Interviewer: How does a small protein hold a cleft that is greasy inside, yet lined with exposed backbone and edged by both acids and lysines? The target is dihydrofolate reductase, which makes the tetrahydrofolate cells need for DNA synthesis. The binder is a 63-residue minibinder.

Target sequence: MANFVYIATSLDGFIATSDGGLDWLDEIPNPEGSDHGYAEFMSRIDAIVMGRKTFEKVLTFGSWPYDKPVYVLSRSKVSVPKALGTNVEIVNENPKTLVDQLRELGHQNLYIDGGITIQGFLEEDLIDEMIITRVPVLLGDGFPLFGKLAQRLYFSHERTEILNEMLVKSYYKRVRE

Starting design: SEEDEDVTDEDIDDMAHLANILLFIMANGLGRDTPKGRAFLRDVRALAAEVQRLVRRAAERRQ

The two are predicted to dock like this:
Amino acid sequence: MANFVYIATSLDGFIATSDGGLDWLDEIPNPEGSDHGYAEFMSRIDAIVMGRKTFEKVLTFGSWPYDKPVYVLSRSKVSVPKALGTNVEIVNENPKTLVDQLRELGHQNLYIDGGITIQGFLEEDLIDEMIITRVPVLLGDGFPLFGKLAQRLYFSHERTEILNEMLVKSYYKRVRE
Amino acid sequence: SEEDEDVTDEDIDDMAHLANILLFIMANGLGRDTPKGRAFLRDVRALAAEVQRLVRRAAERRQ
């Protein structure tokens, strides 16, 4: 059973430039059309957790991109299209309670999406695995991958893959104890 | 827009996270030759552009 982070970062630890720029990801050479291991990762995932504004933005896409159950954290009511009704649930729970409820439903592996959602899970020490791909660029400033934590959290290195001879994808597990 | 008035810095960060991972898995993926894959990439690139627009607008409001 594990709660997962999966994301790309610059060498200096940013997920976007300070003006919100993401073109440095669009510039990565990808002649073979690789998804950089995302489909294999998602095959291990039983459900996705995301924030309300993330959900609302994905609803603006021409089609719904997720094949897994999605749980949307929101303190307010959010309309869910009927076509998604059995695959999307709005929840008003703290992260620990939500994880416990999802585990009781048989969802063992959760993908935690979004910076504030991930940060809330980290603050309760609920992230078990991190899969981080480093892109060989220094952005100099930007949106940091992680915010402030009240205490250090230690992770063990499990393995590293080199993608496209340039991307360094590393797998970390939470050391509990 | 009306959506802009509801968007917090935390929301912008969450949308940047979403755009990051979707761009990372989709960008320059010439194997995305289906109409559905091309439409999805357009949506992801539009999201990435929207993140920048929201950052700019938030900075303007702080003047």
């Amino acid at each position: 059973m594990a709660n997962f982070v999966y994301i790309a970062t610059s060498l200096d630890g940013f997920i976007a430039t300070s003006d919100g720029g993401l073109d440095w990801l669009d510039e990565i050479p990808n002649p073979e059309g690789s998804d950089h291991g995302y489909a294999e990762f998602m095959s291990r995932i039983d459900a996705i957790v995301m924030g309300r504004k993330t959900f609302e933005k994905v609803l603006t896409f021409g089609s719904w991109p997720y094949d897994k159950p999605v749980y949307v954290l929101s303190r307010s009511k959010v309309s869910v299209p009927k076509a998604l009704g059995t695959n999307v649930e709005i929840v008003n729970e703290n992260p620990k309670t939500l994880v416990d409820q999802l585990r009781e439903l048989g969802h063992q592996n959760l993908y935690i999406d979004g910076g504030i959602t991930i940060q809330g899970f980290l603050e309760e020490d609920l992230i078990d695995e991190m899969i981080i791909t480093r892109v060989p660029v220094l952005l100099g400033d930007g949106f940091p991958l992680f915010g402030k934590l009240a205490q250090r959290l230690y992770f063990s290195h499990e393995r590293t893959e080199i993608l496209n001879e340039m991307l360094v994808k590393s797998y970390y597990k939470r050391v509990r104890e | 827009s009306e959506e802009d008035e509801d968007v917090t810095d935390e929301d912008i960060d969450d949308m940047a996270h979403l755009a990051n991972i979707l761009l990372f898995i989709m960008a320059n993926g010439l194997g995305r030759d289906t109409p559905k894959g091309r439409a999805f990439l357009r949506d992801v690139r539009a999201l990435a552009a929207e993140v920048q627009r929201l950052v700019r607008r938030a900075a303007e409001r702080r003047q």

Designer: The binder must bury hydrophobic side chains against target residues such as Leu22, Leu25 and Phe61, while giving polar partners to Asp26, Lys53 and the open backbone near Gly115. Its helix 1 lies in the cleft and helix 2 braces the rim. Structures and outcomes alike are computed; nobody has measured binding. Below, whatever a binder residue touches belongs to the target. The starting design is the first incumbent, meaning the best design so far.

Interviewer: The first step combines F24Y, I25P and F40P. What is at stake?

Designer: In helix 1, Phe24 fills a pocket with Ala8, Leu25, Ile28, His36, Thr133 and Leu167, and Ile25 touches Asp35 and Tyr38. In helix 2, Phe40 covers Phe61 and Pro65. The trio is predicted to diminish binding severely, so the incumbent stays. The model finds no dependable placement, leaving no new contacts to read. Proline inside a helix probably disrupts it.

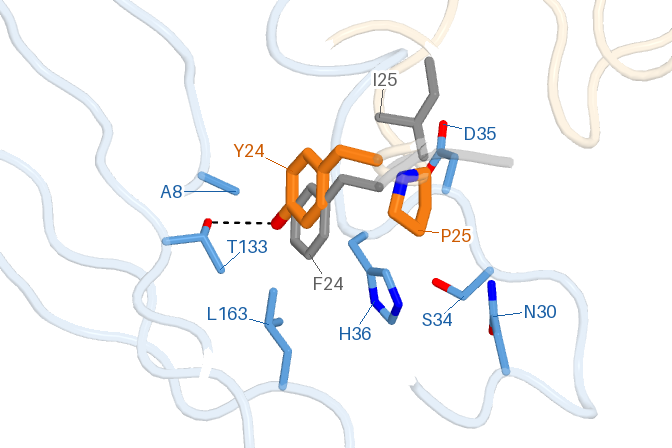
F24Y and I25P near target residues Ala8, His36 and Thr133, with old side chains gray, new ones orange and the target blue. The close-ups each come from a single predicted structure, whose polar contacts are dashed; the discussion ignores those that don't recur across predictions.

Interviewer: Next come L23E, G29D and F40Y, still in the starting design.

Designer: Leu23 rests on Leu22, Gly29 only grazes Asn30 and Gly33, and Phe40 covers Phe61 and Pro65. Together the mutations are expected to reduce affinity, and the incumbent holds. Tyr40 keeps both contacts and Asp29 still only grazes the loop. Glu23 touches Leu22 and Leu25 but sits close to Asp26, where like charges probably repel.

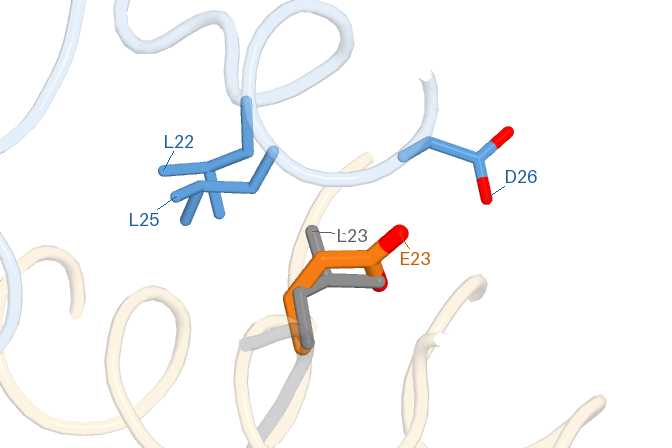
L23E beside target residues Leu22, Leu25 and Asp26.

Interviewer: What about I21A, L22F and L23H?

Designer: All three are in helix 1: Ile21 touches Tyr6 and Tyr38, Leu22 touches Phe61, and Leu23 touches Leu22. Binding is predicted to diminish, so nothing is carried forward. Yet Phe22 now reaches Val58, Phe61, Pro65 and Tyr66, and His23 gains a hydrogen bond to Asp26. Ala21 barely grazes Tyr111 and Asp113; that lost hydrophobic contact may be part of the cost, but the contacts don't settle it.

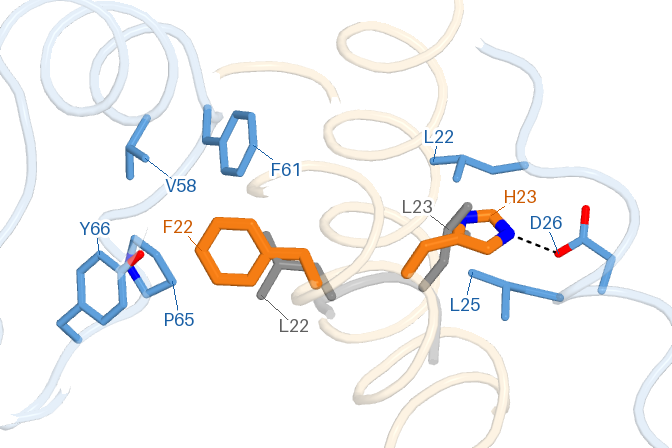
L22F and L23H near target residues Leu22, Asp26, Phe61 and Tyr66.

Interviewer: Then D11E, I25Y and L30P?

Designer: Asp11 sits by Lys53, Ile25 by Asp35 and Tyr38, and Leu30, at the end of helix 1, just grazes Gly33. Affinity is expected to stay about level, and the incumbent remains. Glu11 keeps Lys53, as its matching charge would suggest. Tyr25 touches Tyr6, Ile7, His36 and Tyr38 and hydrogen-bonds to Thr133 and the backbone of Ile7, while Pro30 meets Asp35. Phe24's backbone hydrogen bond to His36 disappears, perhaps offsetting some gains.

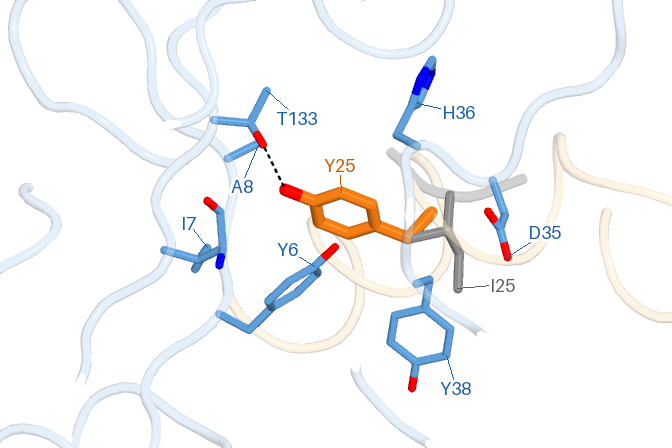
I25Y near target residues Tyr6, Ile7, His36 and Thr133.

Interviewer: D11Q, D14H and N20W go in together next.

Designer: Asp11 faces Lys53. Asp14 touches Gly114 and Ile116 and hydrogen-bonds to the backbone of Gly115 and Ile116. Asn20 sits among Ile7, Ala8 and Leu25, hydrogen-bonding to the backbone of Ala8 and Ile15. A steep loss of affinity is expected, and the incumbent stands. Again no trustworthy placement emerges. Tryptophan is much larger than asparagine, so crowding at 20 is plausible, though unproven.

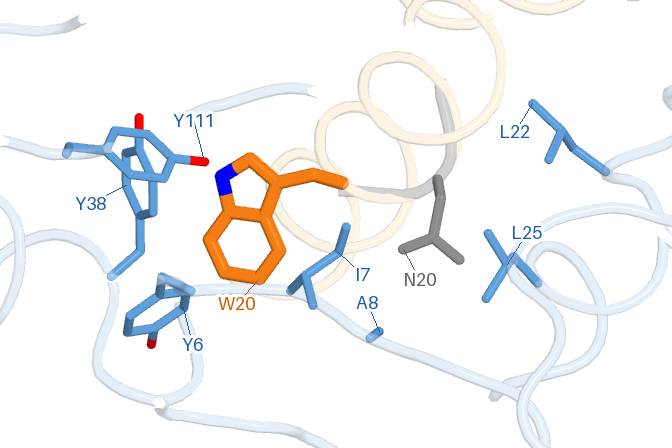
N20W near target residues Ile7, Ala8, Leu22 and Leu25.

Interviewer: How do D13H, H17G and A39E fare?

Designer: Asp13 touches Phe143; His17 lies against Ile7, Ile15, Gly114 and Gly115; Ala39, in helix 2, has no steady contact. This step is predicted to boost binding, and all three mutations are carried into a new incumbent. His13 reaches Gly115, Ile116, Phe143 and Pro144, with a hydrogen bond to Pro144's backbone. Gly17 and Glu39 make only light contact, while Asp14 gains hydrogen bonds, including one to Thr54. The aromatic ring at 13 probably suits this patch better than a small acid, but the credit can't be divided.

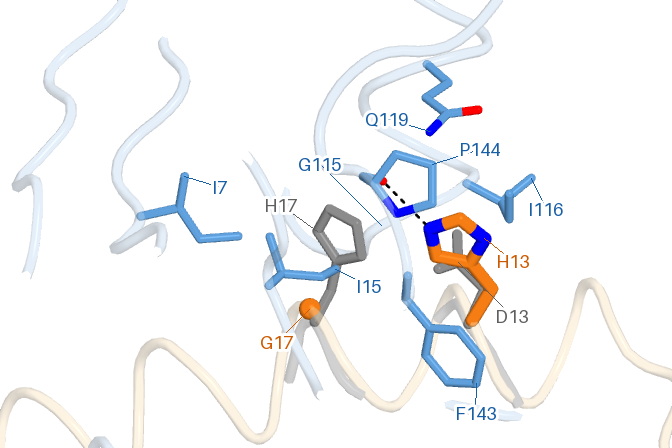
D13H and H17G near target residues Ile7, Ile15, Phe143 and Pro144.

Interviewer: On that new incumbent, D14N, F24M and L30P?

Designer: Asp14 now hydrogen-bonds to Thr54, Thr117 and the backbone from Gly115 to Thr117. Phe24 fills its pocket, and Leu30 touches Gly33, with a backbone hydrogen bond there. Binding is predicted to hold steady, so the incumbent is kept. Asn14 loses Thr54 but keeps Thr117 and the side-chain bonds to the backbone, plausibly because it is polar and similar in size. Met24 retains most of the pocket, and Pro30 touches Gly33, Ser34 and Asp35.

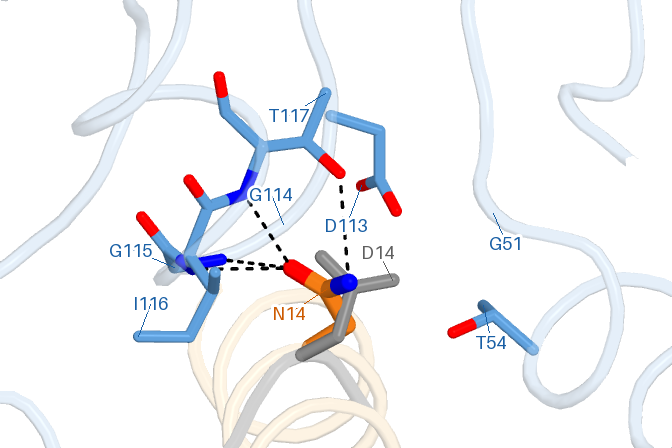
D14N near target residues Thr54, Gly115, Ile116 and Thr117.

Interviewer: Next, N20D, L30V and L47A.

Designer: Asn20 holds the backbone of Ala8 and Ile15, Leu30 meets Gly33, and Leu47, in helix 2, covers Lys57 and Phe61. Affinity is expected to be greatly reduced; the incumbent is unchanged. Asp20 touches Ile7 and Ile15 but loses both hydrogen bonds, Val30 barely grazes Asp35, and Ala47 keeps only Phe61. A charge placed among hydrophobic residues without those bonds is a likely cost.

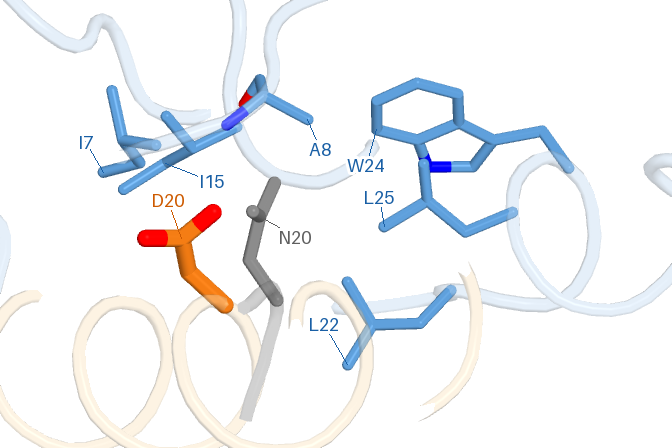
N20D near target residues Ile7, Ala8, Ile15 and Leu25.

Interviewer: And L30V with L47R and Q52L?

Designer: Leu30 and Leu47 have the contacts just described; Gln52, also in helix 2, touches Gly20 and Gly21 and hydrogen-bonds to Asp19. Binding is predicted to diminish drastically, and the incumbent survives. The model yields no reliable pose. Arg47 would bring positive charge toward Lys57, a probable clash of like charges.

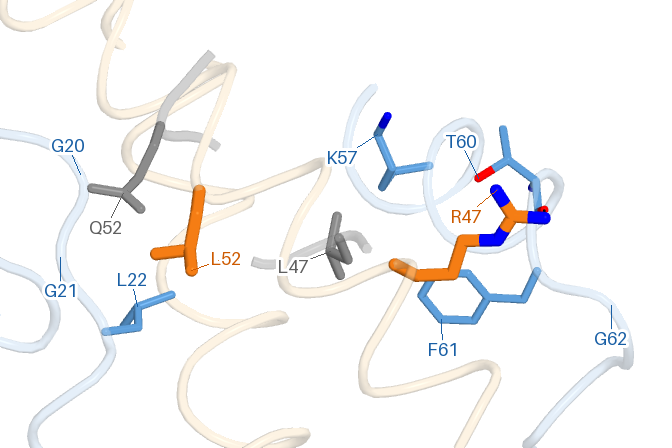
L47R and Q52L near target residues Gly20, Gly21, Lys57 and Phe61.

Interviewer: What do A19E, I21T and L30E do?

Designer: Ala19 only brushes Leu22, Ile21 touches Tyr6 and Tyr38, and Leu30 meets Gly33. Little change in affinity is expected, so the incumbent stays. Glu19 settles on Leu22, and Glu30 has no steady contact. Thr21 swaps the tyrosines for Ile7 and Asp113, and its hydrogen bond to Asp113 may compensate for lost hydrophobic surface.

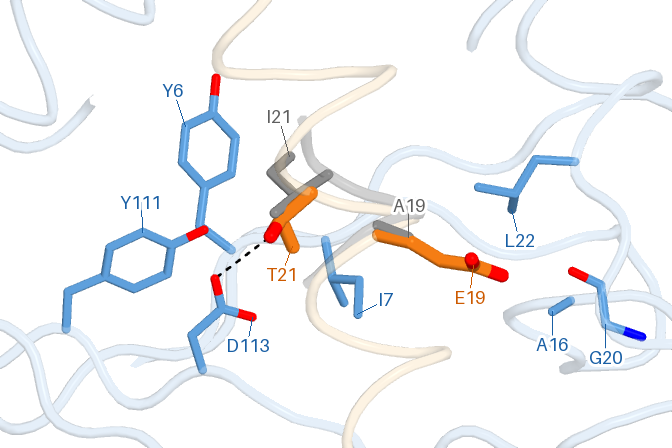
A19E and I21T near target residues Ile7, Leu22 and Asp113.

Interviewer: Then L18S, L47F and A48V?

Designer: Leu18, in helix 1, touches Met50, Thr54, Val58 and Asp113. Leu47 covers Lys57 and Phe61, and Ala48 touches Leu22. The combination is expected to enhance affinity, and it becomes the incumbent. Ser18 hydrogen-bonds to Thr54 and Asp113, Phe47 extends to Thr54 and Val58, and Val48 stays on Leu22. A small polar group beside polar partners and a larger hydrophobic one on the rim probably both suit, though neither is tested alone.

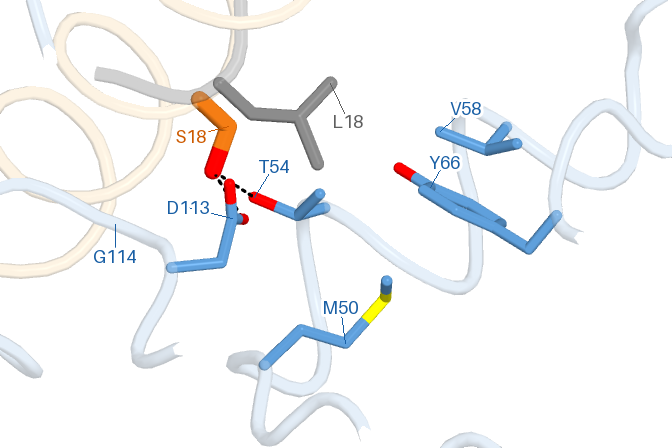
L18S near target residues Met50, Thr54, Val58 and Asp113.

Interviewer: Building on that, A16K, N20E and L22A?

Designer: Ala16 touches Phe143, Asn20 keeps its two backbone hydrogen bonds, and Leu22 covers Phe61. Binding is predicted to fall sharply, leaving the incumbent in place. Lys16 actually gains contact with the target's Ala16 and Gly20, including a hydrogen bond to Gly20's backbone. Glu20 keeps only the bond to Ala8, and Ala22 touches nothing steadily. Losing the hydrophobic contact at 22 is a likely part of the damage.

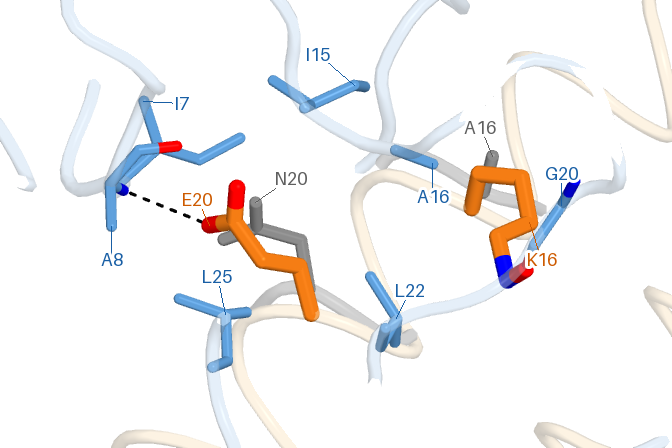
A16K and N20E near target residues Ala8, Ile15, Gly20 and Leu25.

Interviewer: H13D, S18L and V48A restore older residues. What happens?

Designer: His13 spans Gly115 to Pro144, Ser18 hydrogen-bonds to Thr54 and Asp113, and Val48 sits on Leu22. Reduced affinity is expected, and the incumbent keeps all three of its residues. Asp13 shrinks back to Phe143, Leu18 touches Thr54 and Asp113 without hydrogen bonds, and Ala48 still meets Leu22. Lost polar contacts at 13 and 18 fit the drop.

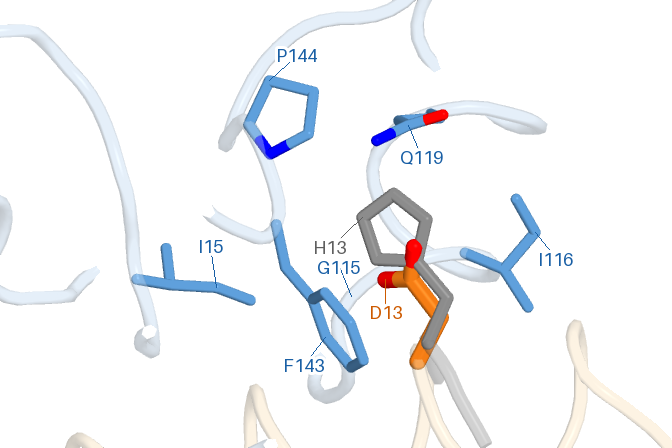
H13D near target residues Gly115, Ile116, Phe143 and Pro144.

Interviewer: H13D returns with F47Y and V55A.

Designer: His13 and Phe47 have the broad contacts already described; Val55, late in helix 2, touches Asp19 and Phe143. The set is predicted to diminish binding, so the incumbent stands. Asp13 now holds only Ile116, including its backbone. Tyr47 gains a hydrogen bond to Thr54 but loses Val58, and Ala55 loses Phe143. Reduced hydrophobic contact is the plausible thread.

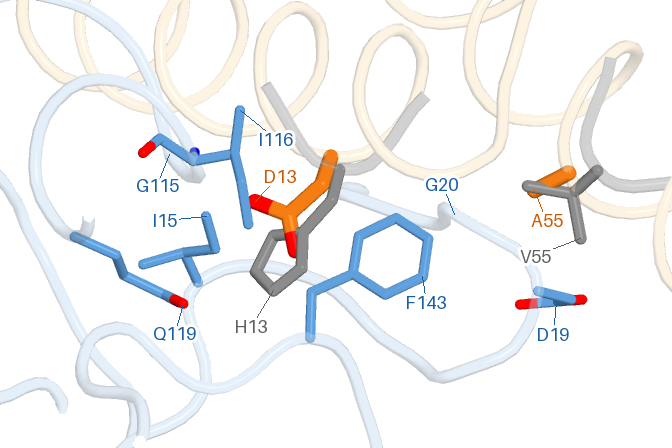
H13D and V55A near target residues Asp19, Ile116 and Phe143.

Interviewer: What of E10Q, M15A and N28K?

Designer: Glu10 grazes Ile116, Met15 lies on Lys53, and Asn28 touches His36 and hydrogen-bonds to Asn30. Affinity is expected to drop, and the incumbent holds. Gln10 sits more firmly on Ile116, Ala15 stays by Lys53, and Lys28 forms a salt bridge with Asp26. The new contacts don't explain the loss, though Ala15 offers less hydrophobic surface than methionine.

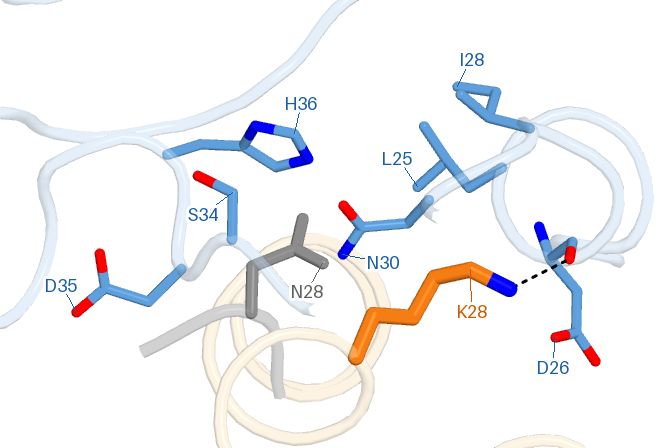
N28K near target residues Asp26, Asn30 and His36.

Interviewer: E5K, S18R and F47L?

Designer: Glu5, in the leading loop, touches nothing steadily; Ser18 bonds to Thr54 and Asp113, and Phe47 spans Thr54, Lys57, Val58 and Phe61. Binding is predicted to be badly weakened, and the incumbent remains. Lys5 is still contact-free. Arg18 gains a salt bridge with Asp113 and hydrogen bonds to Tyr66 and Tyr111, so contacts there don't explain the fall. Leu47 loses Thr54 and Val58, probably because it covers less surface.

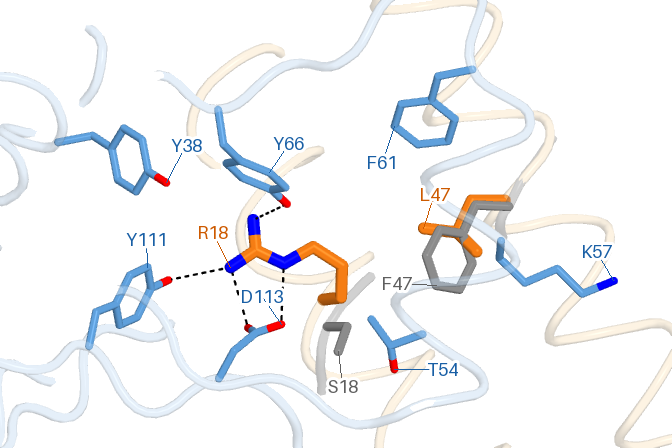
S18R and F47L near target residues Thr54, Phe61, Tyr66 and Asp113.

Interviewer: D14S, L23N and G29L?

Designer: Asp14 holds Thr117 and the backbone from Gly115 to Thr117, Leu23 touches Leu22 and Asp26, and Gly29 grazes Asp35 and Tyr38. A large loss of affinity is expected; the incumbent is kept. Ser14 retains Thr117 and a backbone bond to Gly115 but loses the rest, plausibly because it is shorter. Asn23 hydrogen-bonds to Asp26, and Leu29 spreads over Asp35, Tyr38 and Ala39.

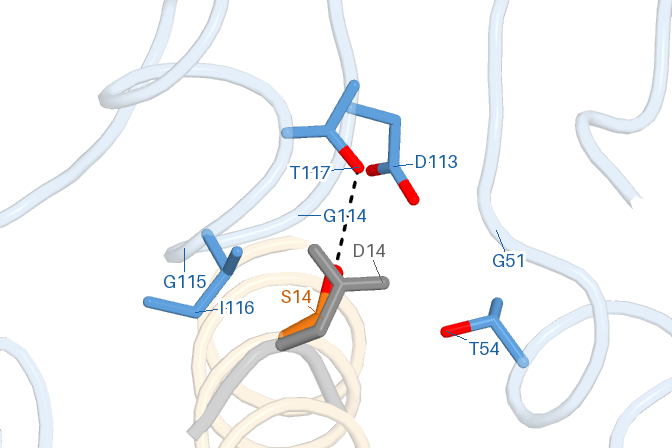
D14S near target residues Thr54, Gly115, Ile116 and Thr117.

Interviewer: And V7Y, F24S and D43W?

Designer: Val7, in the leading loop, touches Lys53; Phe24 fills its pocket; Asp43, in helix 2, meets Phe61 and hydrogen-bonds to Gly62's backbone. Binding is predicted to be essentially unchanged, so the incumbent stays. Ser24 keeps only Leu25. Tyr7 adds Lys57, and Trp43 covers Val58, Phe61 and Pro65 while hydrogen-bonding to Ser63. Those larger aromatic contacts may offset the emptied pocket.

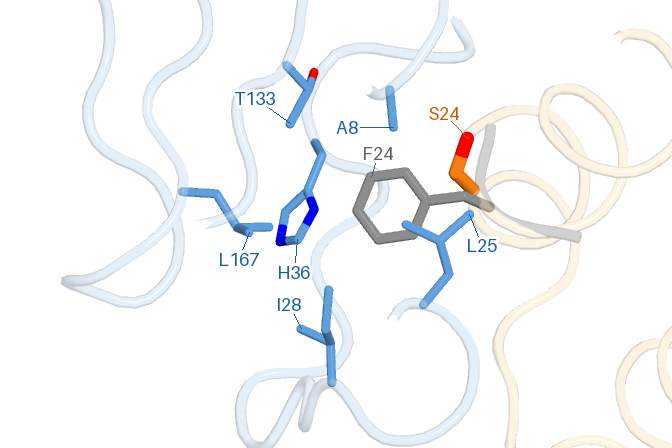
F24S near target residues Ala8, Leu25, Thr133 and Leu167.

Interviewer: Which design ends up best?

Designer: The one carrying D13H, H17G, A39E, L18S, L47F and A48V. It is predicted to bind far better than the starting design.

Final design: SEEDEDVTDEDIHDMAGSANILLFIMANGLGRDTPKGREFLRDVRAFVAEVQRLVRRAAERRQ

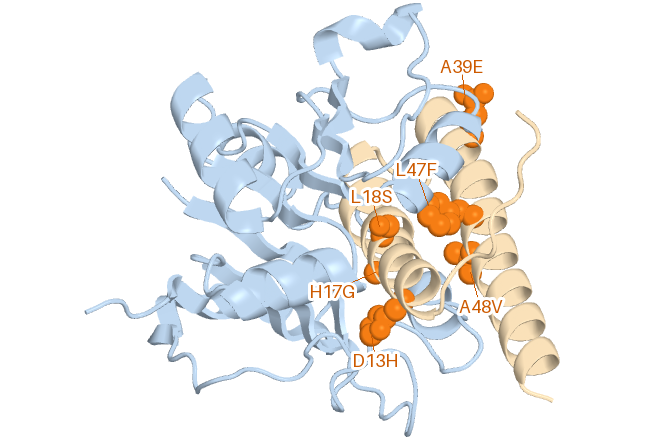
The whole final complex, with the target pale blue, the binder pale orange and the side chains that differ from the start as orange spheres.

Interviewer: So what does this target want from a binder?

Designer: The predictions favor a hydrophobic helix 1 with polar residues at chosen points. Asn20 should stay: Trp, Asp and Glu all appear in steps with large predicted losses. Position 14 wants a side chain that can hydrogen-bond along Gly115 to Thr117; Asp serves, Asn seems tolerated, and His and Ser fare badly in company. Leucine looks best at 22 and 23, since even a new hydrogen bond to Asp26 doesn't rescue the steps that replace Leu23. Histidine at 13 and serine at 18 are favored, and steps reversing them lose ground.

On helix 2, Phe47 is the clearest preference: Leu, Tyr, Ala and Arg all belong to weaker designs. Phe40, Gln52 and Val55 also look worth keeping. Position 24 is more forgiving than its deep pocket suggests, as Met and Ser both appear in steps with little predicted change.

Avoid proline within the helices, acid near Asp26, and extra positive charge near Lys57. Don't count contacts as proof, either: Arg18 and Lys28 both gain salt bridges in designs predicted to bind worse. Every step changes several residues at once, so these are leanings rather than isolated effects.